Side-chain replacements in an antibody against a bacterial cupin domain

The starting design is an antibody Fv modelled with both variable domains resting against its target, an (S)-ureidoglycine aminohydrolase cupin domain-containing protein from Pseudomonadota. Every structure and every effect on binding described here comes from computation, not from experiment.

Target sequence: MSARYVKPLSTDGVLAGVAGGTPQEILLSGSGSTVTWPFLSAANGSVSCGIWESAPFSKFKTHPDEMEFCYVIEGTVKLTDKAGNCSTFQAGDAFIVEPGFDGIWESVTAVRKYFVIAKCEPAA

Starting design: VH: QVQLVQSGAEVKKPGSSVKVSCKASGYNFTYAVTHWVRQAPGQGLEWIGYIFPVLGRTEYNQKFKDKATITADESTNTAYMELSSLRSEDTAVYYCARFGERSSYWGQGTLVTVSS VL: DIQMTQSPSTLSASVGDRVTITCSASSSVSDLHWYQQKPGKAPKLLIYTVWFLGSGVPARFSGSGSGTEFTLTISSLQPDDFATYYCHQNVSLPSTFGQGTKVEVK

The predicted pose of the binder on its target:
Amino acid sequence: MSARYVKPLSTDGVLAGVAGGTPQEILLSGSGSTVTWPFLSAANGSVSCGIWESAPFSKFKTHPDEMEFCYVIEGTVKLTDKAGNCSTFQAGDAFIVEPGFDGIWESVTAVRKYFVIAKCEPAA
Amino acid sequence: QVQLVQSGAEVKKPGSSVKVSCKASGYNFTYAVTHWVRQAPGQGLEWIGYIFPVLGRTEYNQKFKDKATITADESTNTAYMELSSLRSEDTAVYYCARFGERSSYWGQGTLVTVSS
Amino acid sequence: DIQMTQSPSTLSASVGDRVTITCSASSSVSDLHWYQQKPGKAPKLLIYTVWFLGSGVPARFSGSGSGTEFTLTISSLQPDDFATYYCHQNVSLPSTFGQGTKVEVK
């Protein structure tokens, strides 16, 4: 039980991650199947951190009361907001999805990313 | 804050209809899916259907396709569910809900009582 | 339709007990959630994507499983945990819930 204060974010030597899916009503293309390796859950579930993977797919993405930090380890991600503005990120890129984002997430290729998700006040 | 507020309880006679409202706030209603779920007295949760306004899409559980009609008014951020040809078996609490990937938000529920 | 079957339907337990509830799907599901519901209240998301705690959910709750078999565990039951628990899938139409498991004071 002794807590470690520093944890590596790596799947090397770790068993298979947790399989997940995408709600059918927001799935636009692809299977929506995902795998997540959770490395931290803090503040009674208000903050989570880990590694996430998907095959190519797209979905609606809405964050009324969360921020998300992403660092792309592998692949290409495209985010399109409700005004149609597109942002594309590749391996080595980092970005933040602020509370209030409404739009589309696309894993253009298979994607692997680090993530931190935190509950926030909703956008005004 | 994300919130769903439903219309009040209804007492109805068999054969009539009822329309339950669900007003959303704290998020973009047009880009969100609103689900309807019922719970008969002492029973479990049963999914009725959803509306997704940005796509103009509705989907229904086959059990309810001839009973429920789900609509939305984007100008008031309000979803509606109308139940027709009410029978005593339709007595239940009806919830609207938003199923997020990491969170869910539910209305307070609307009791519809159908008695002869 | 994917049928979700919970076991047991009713469970009598005392504060401090370890409680285990199972959910069996009639075919494989890629994602599964657990809800807690108290009388007169709307359901509250407890666990999402099999393993992850919902916001504000205490660490005594945990989930596990894959494919067709899933488990919710309460490591040490507290007075606030007497409630009905539902599993839920929303990856295949129609969305379905388990029939519920009522956890009662012994």
């Amino acid at each position: 039980m002794s807590a470690r204060y520093v944890k590596p974010l790596s799947t090397d030597g770790v068993l298979a991650g947790v399989a997940g899916g995408t709600p059918q009503e927001i799935l636009l293309s692809g299977s929506g199947s995902t795998v997540t390796w959770p490395f931290l859950s803090a503040a009674n579930g208000s903050v989570s951190c880990g590694i996430w993977e998907s095959a190519p797919f797209s979905k609606f993405k809405t964050h009324p009361d969360e921020m998300e930090f992403c660092y792309v380890i592998e692949g290409t991600v495209k985010l399109t907001d409700k005004a149609g503005n597109c942002s594309t990120f590749q391996a080595g890129d980092a970005f933040i999805v602020e509370p209030g984002f409404d739009g589309i997430w696309e894993s253009v290729t298979a994607v692997r990313k680090y993530f931190v998700i935190a509950k926030c006040e909703p956008a005004a | 804050q994300v919130q769903l507020v439903q219309s009040g309880a209804e007492v109805k006679k068999p054969g009539s209809s009822v329309k339950v409202s669900c007003k959303a706030s704290g998020y973009n209603f047009t880009y969100a899916v609103t689900h309807w779920v019922r719970q008969a007295p002492g029973q479990g949760l049963e999914w009725i259907g959803y509306i997704f306004p940005v796509l103009g899409r509705t989907e229904y559980n086959q059990k309810f396709k001839d009973k429920a009609t789900i609509t939305a008014d984007e100008s008031t951020n309000t979803a509606y569910m109308e139940l027709s040809s009410l029978r005593s078996e339709d007595t239940a609490v009806y919830y609207c809900a938003r199923f997020g990937e990491r969170s869910s938000y539910w209305g307070q529920g609307t009791l519809v009582t159908v008695s002869s | 339709d994917i049928q979700m079957t919970q076991s047991p339907s009713t469970l009598s337990a005392s504060v401090g007990d370890r409680v285990t509830i199972t959910c069996s799907a009639s075919s494989s599901v890629s994602d599964l959630h657990w809800y807690q519901q108290k009388p007169g209240k709307a359901p509250k998301l407890l666990i999402y994507t099999v393993w992850f705690l919902g916001s504000g959910v205490p660490a005594r709750f945990s989930g596990s499983g894959s494919g067709t078999e899933f488990t919710l565990t309460i490591s040490s039951l507290q007075p606030d945990d007497f409630a009905t628990y539902y599993c839920h899938q929303n990856v295949s139409l129609p969305s379905t819930f388990g029939q519920g498991t009522k956890v009662e004071v012994k």

Residues are numbered sequentially along each chain, not by an antibody numbering scheme. The heavy-chain CDR-H1 and CDR-H2 loops gather around target Glu25 and Phe60. In CDR-H3, heavy-chain Glu101 forms a salt bridge with target Lys59, and heavy-chain Arg102 does the same with target Glu66. The light chain follows the target from Val18 to Glu25, while its CDR-L2 loop also covers target Thr36 and Pro38. Each trial is compared with the parent sequence, meaning the best design up to that point.

The first trial combines light-chain Phe52Asp and Ser55Pro in CDR-L2, and predicted affinity decreases sharply. In the parent sequence, the phenylalanine lies against target Thr36 and Pro38, while the serine hydrogen-bonds to target Ser46 and touches Lys119. The variant cannot be placed reliably, so its contacts are unknown. Aspartate brings charge to an uncharged patch, and proline removes a hydroxyl and constrains the loop, so either could be responsible.

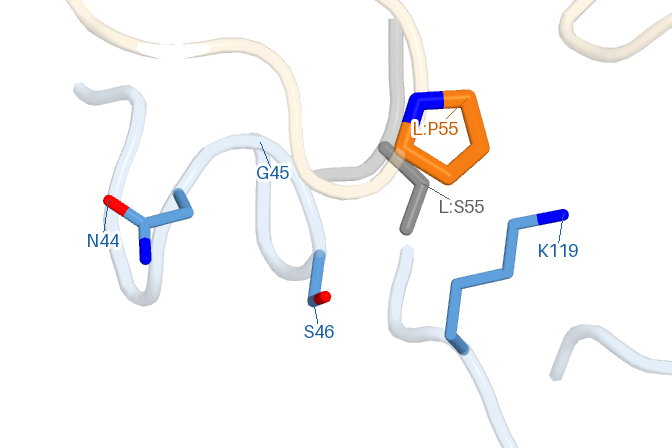
Light-chain Ser55Pro is overlaid on the parent pose near target Asn44, Gly45, Ser46 and Lys119, with the old side chain gray, the new one orange and target residues blue. Only one of the repeated predictions is pictured each time, with dashes for its possible hydrogen bonds; only those that persist from model to model count as bonds in the text.

With heavy-chain Arg102Asn, the modelled interaction gets much weaker. The arginine pairs with target Glu66 and rests against Ile117, whereas the variant has no dependable binding geometry. Asparagine is short and neutral, so it probably supplies neither the reach nor the charge that suits this site.

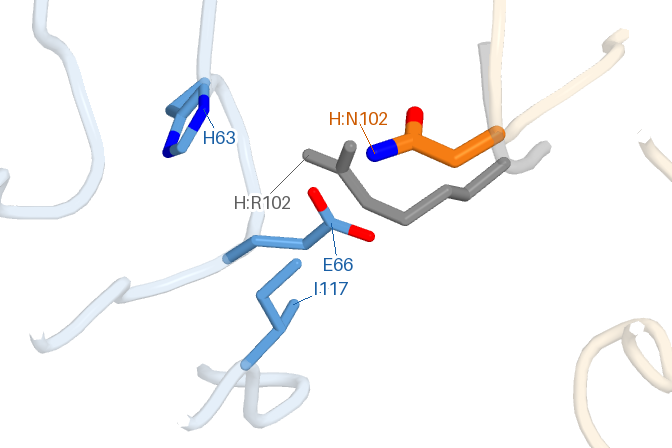
Heavy-chain Arg102Asn is superimposed on the parent pose beside target His63, Glu66 and Ile117.

Light-chain Tyr48Lys, a framework replacement, makes the modelled interface deteriorate severely. The tyrosine only grazes target Ser48, and the model is unsure where the lysine variant sits. So faint a contact does not explain the loss, although the ring may help support the neighbouring loops.

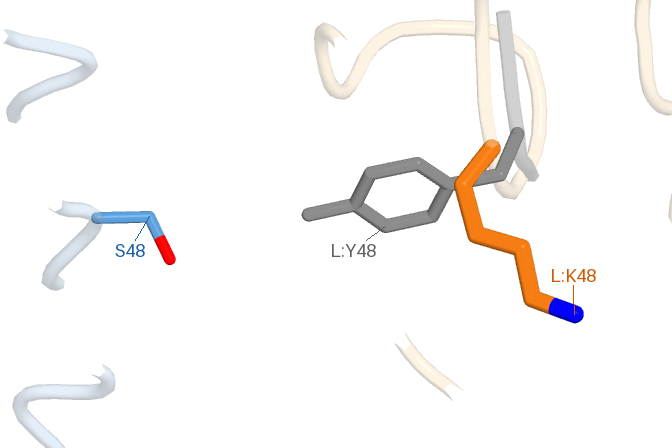
Light-chain Tyr48Lys is shown with target Ser48.

In CDR-L3, light-chain Asn90Pro brings a large decrease in predicted affinity. The asparagine hydrogen-bonds to target Gln24 and Glu25, and its backbone also bonds to that of Gln24. No trustworthy arrangement emerges for the variant. Proline has neither a polar side chain nor a backbone NH and may reshape the loop, any of which could upset this network. The starting design remains the parent sequence.

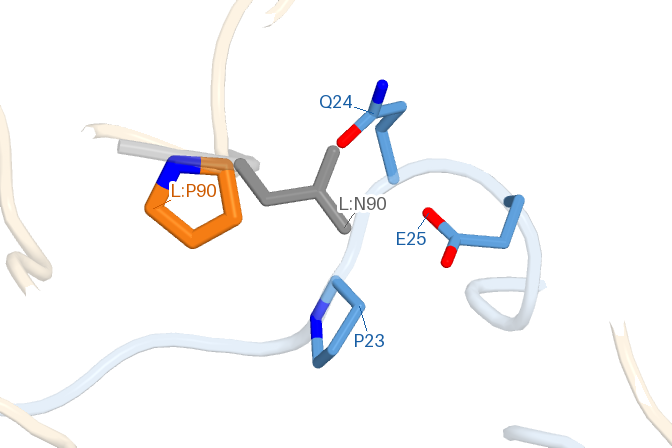
Light-chain Asn90Pro is laid over the parent pose next to target Pro23, Gln24 and Glu25.

Further along that loop comes light-chain Leu93Lys, and the modelled interface improves. The leucine sits against target Gln24, which the lysine only brushes, so closer packing does not account for the gain. A flexible, positive side chain may be better suited to a polar area that includes target Glu25. The replacement is carried forward.

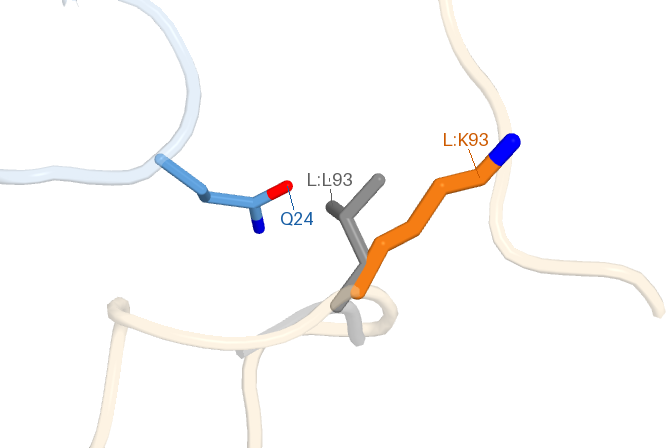
Light-chain Leu93Lys appears beside target Gln24.

The next trial pairs heavy-chain Gly100Asp in CDR-H3 with light-chain Ser30Lys in CDR-L1, and predicted affinity increases. The glycine has no lasting contact with the target, while the aspartate just reaches target Thr62 and Pro64. The lysine keeps the serine's faint contact with target Ala19, Gly20 and Gly21 and extends it to Ser33. These changes are too marginal to explain the result, and neither replacement can be credited alone. Both join the parent sequence.

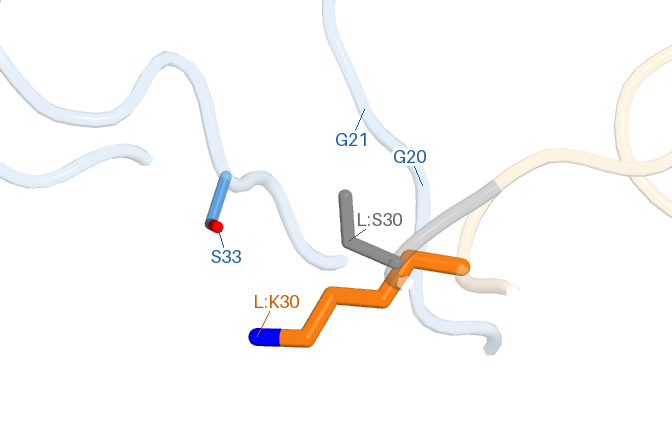
Light-chain Ser30Lys is drawn with target Gly20, Gly21 and Ser33.

Light-chain Asn90Ser and Lys93Tyr together leave predicted affinity essentially unchanged. The serine gives up the asparagine's hydrogen bonds to target Gln24 and Glu25. The tyrosine loses the lysine's backbone hydrogen bond to target Gln24, but leans on that residue and bonds to both the backbone and side chain of Glu25. Elsewhere, light-chain Trp51 shifts from target Val18 to Leu40 and Ser41. Gains and losses plausibly cancel, and the parent sequence is retained.

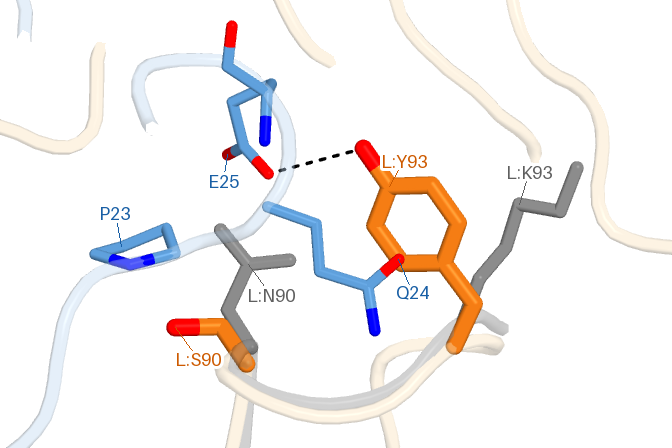
Light-chain Asn90Ser and Lys93Tyr are shown with target Pro23, Gln24 and Glu25.

When heavy-chain Val54Leu in CDR-H2 accompanies heavy-chain Phe99Leu in CDR-H3, the modelled interaction gets stronger. Both valine and leucine at position 54 lie against target Phe60, though heavy-chain Tyr31 loses its own contact with that ring. At position 99, a glancing contact with target Glu25 disappears. The longer side chain at 54 may fit the ring better, or the smaller one at 99 may let CDR-H3 settle, but the trial cannot separate these effects. Both replacements are kept.

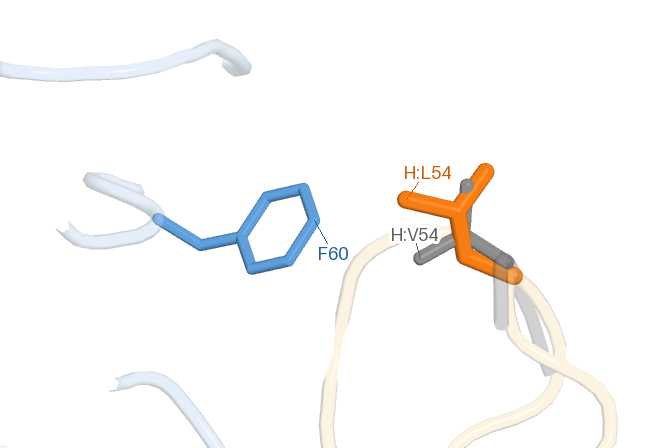
Heavy-chain Val54Leu is pictured next to target Phe60.

Light-chain Val50Phe in CDR-L2 decreases predicted affinity. Old and new side chains both meet target Val18, and light-chain Lys30 even gains a backbone hydrogen bond with target Gly21. The contacts therefore offer no clear cause, although the ring may be too bulky here. Valine stays.

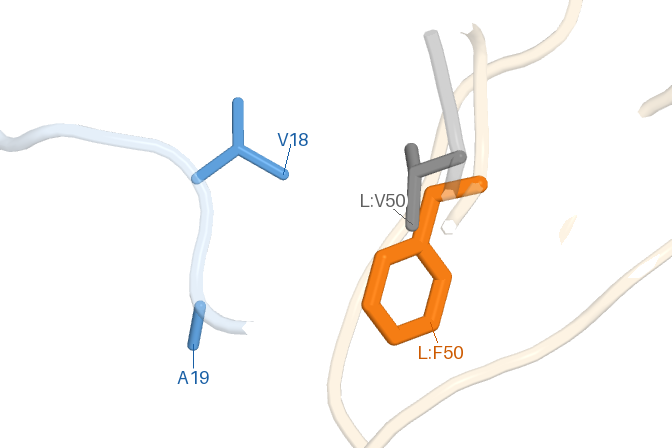
Light-chain Val50Phe is shown alongside target Val18 and Ala19.

With heavy-chain Ser103Gln and light-chain Lys30Tyr, the modelled interface deteriorates greatly. In CDR-H3, the serine's hydrogen bond to target Lys119 gives way to a glutamine bond to target Glu66. The tyrosine settles against target Gly20 and bonds to it backbone to backbone, where the lysine only skims the surface. New contacts evidently need not mean a better design. Glutamine might compete with heavy-chain Arg102 for Glu66, or the ring might strain CDR-L1, and neither replacement is adopted.

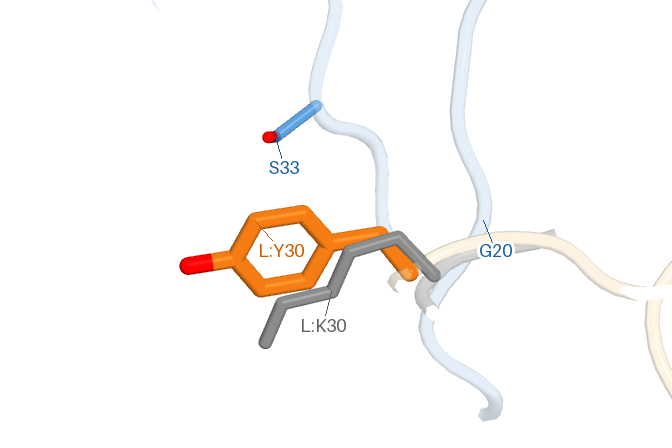
Light-chain Lys30Tyr appears with target Gly20 and Ser33.

Combining heavy-chain Val33Asn with light-chain Lys30His makes the modelled interaction far weaker. The valine, in CDR-H1, rests on target Glu25, and the lysine lies loosely along target Ala19 to Gly21. The variant's placement is too uncertain to give contacts. Both this trial and the previous one put a ring at light-chain position 30, but each also alters the heavy chain, so the ring is only a suspect.

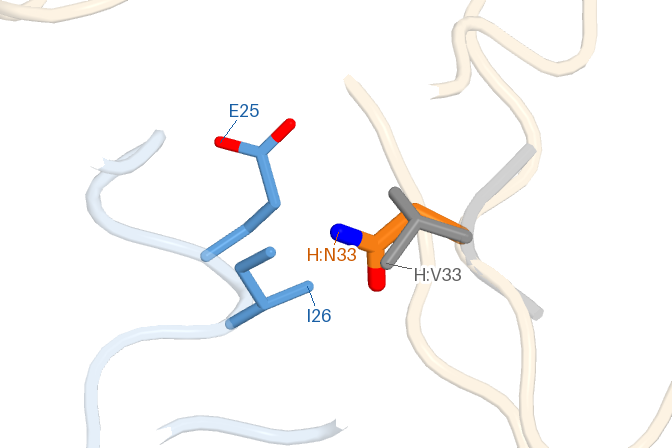
Heavy-chain Val33Asn is overlaid on the parent pose near target Glu25 and Ile26.

After light-chain Leu53Val in CDR-L2, predicted affinity holds about level. Either residue makes only slight contact with target Ser41 and Gly45, which may be why a shorter side chain is tolerated. A new hydrogen bond from light-chain Lys30 to target Ser33 brings no evident benefit, and the parent sequence keeps its leucine.

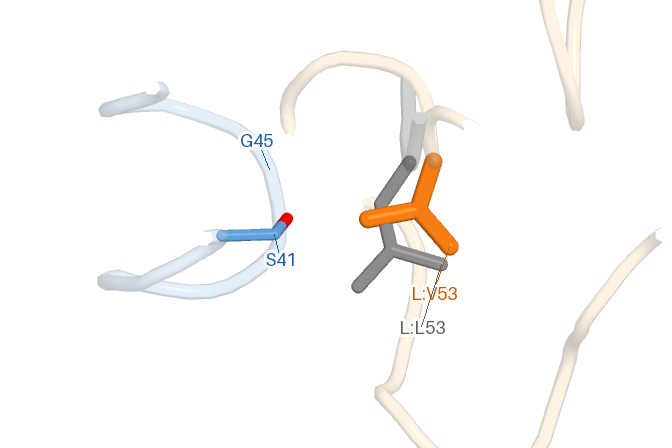
Light-chain Leu53Val is drawn beside target Ser41 and Gly45.

Heavy-chain Thr58Leu in CDR-H2 improves the modelled interface. Neither threonine nor leucine is in regular contact with the target, but neighbouring heavy-chain Arg57 now hydrogen-bonds to the backbone of target Gln24 and Glu25. Heavy-chain Tyr31 also returns to target Phe60. Some contacts lapse, including those of heavy-chain Asn28 with target Asp102 and heavy-chain Leu55 with target Phe60. The benefit seems indirect, perhaps a shift of the loop that brings the arginine into reach. The replacement enters the parent sequence.

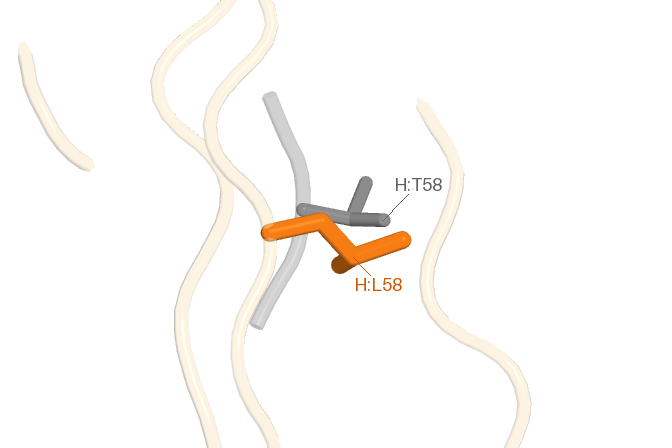
Heavy-chain Thr58Leu is shown with no target residue near enough to draw.

Light-chain Phe52Asn produces a steep decrease in predicted affinity. The phenylalanine spans target Thr36, Pro38 and Ser48, whereas asparagine holds no consistent contact. Its neighbours move too: light-chain Trp51 leaves target Leu40 and Ser41 for Val18, and light-chain Leu53 loses its backbone hydrogen bond to target Ser41. The ring appears to anchor CDR-L2, which also fits the earlier trial containing aspartate at this position. Phenylalanine is retained.

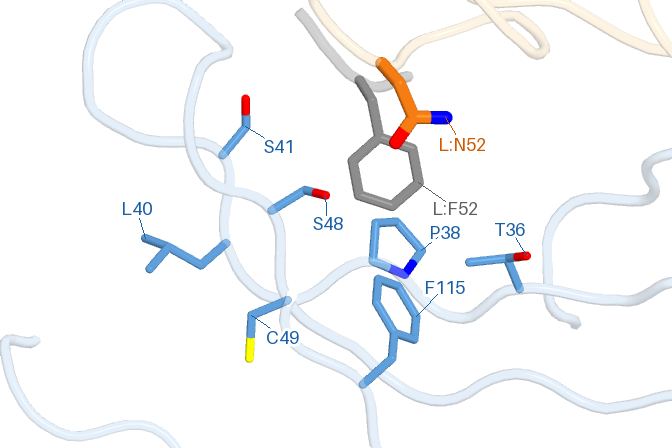
Light-chain Phe52Asn is shown among target residues including Thr36, Pro38, Leu40, Ser41 and Ser48.

With heavy-chain Phe52Lys and Glu101Val, the modelled interaction gets much weaker. In the parent sequence, this CDR-H2 phenylalanine meets target Phe60, and the glutamate lies against target Ile26 while pairing with Lys59. The model finds no convincing position for the variant. Losing the aromatic contact, the salt bridge or both is a likely cause, and neither replacement is kept.

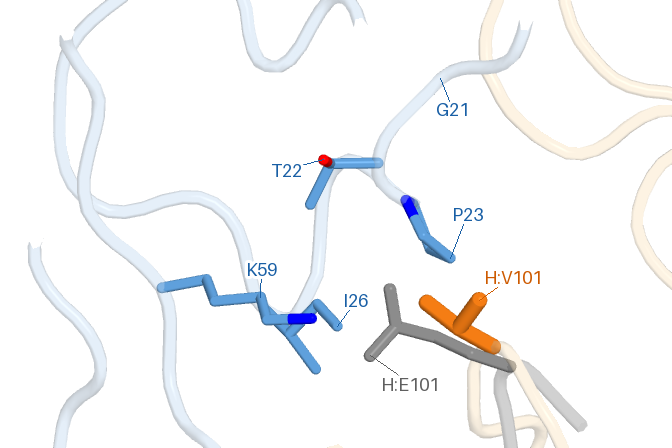
Heavy-chain Glu101Val is pictured with target Gly21, Thr22, Pro23, Ile26 and Lys59.

The best design overall carries heavy-chain Val54Leu, Thr58Leu, Phe99Leu and Gly100Asp, together with light-chain Ser30Lys and Leu93Lys. Its predicted affinity is far higher than that of the starting design, and its interface is modelled with confidence. In this model, light-chain Lys93 forms a salt bridge with target Glu25, supporting the idea that its charge helps.

Final design: VH: QVQLVQSGAEVKKPGSSVKVSCKASGYNFTYAVTHWVRQAPGQGLEWIGYIFPLLGRLEYNQKFKDKATITADESTNTAYMELSSLRSEDTAVYYCARLDERSSYWGQGTLVTVSS VL: DIQMTQSPSTLSASVGDRVTITCSASSSVKDLHWYQQKPGKAPKLLIYTVWFLGSGVPARFSGSGSGTEFTLTISSLQPDDFATYYCHQNVSKPSTFGQGTKVEVK

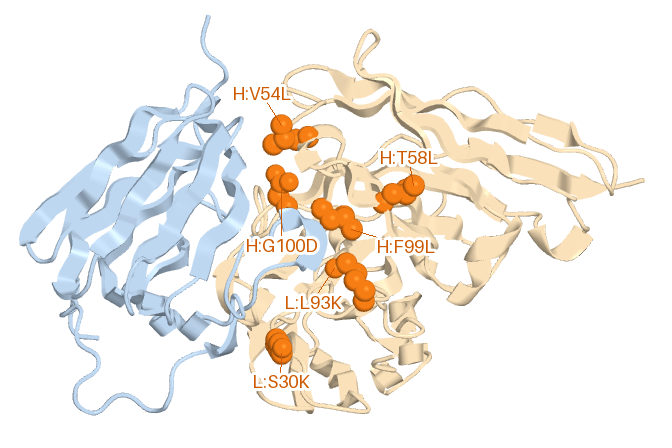
The whole final complex is shown with the target pale blue, the antibody pale orange and the side chains that differ from the start as orange spheres.

Against this target, the predictions favor complementary charges: heavy-chain Glu101 facing target Lys59, heavy-chain Arg102 facing target Glu66, and light-chain Lys93 near target Glu25. They also favor hydrogen-bonding partners around Glu25, supplied here by heavy-chain His35 and Arg57 and light-chain Asn90. The nonpolar patches are best served by an aromatic ring at light-chain position 52 over target Pro38, a compact valine at light-chain position 50 against target Val18, and heavy-chain Phe52 and Leu54 around target Phe60. Positions with little direct contact matter too, with leucine preferred at heavy-chain 58 and tyrosine at light-chain 48.

The predictions argue against removing the arginine at heavy-chain 102, and against proline at light-chain 90, lysine at light-chain 48, phenylalanine at light-chain 50 or a small polar residue at light-chain 52. Rings at light-chain 30, like the other replacements that fare badly only in pairs, call for caution, though their individual effects remain unresolved.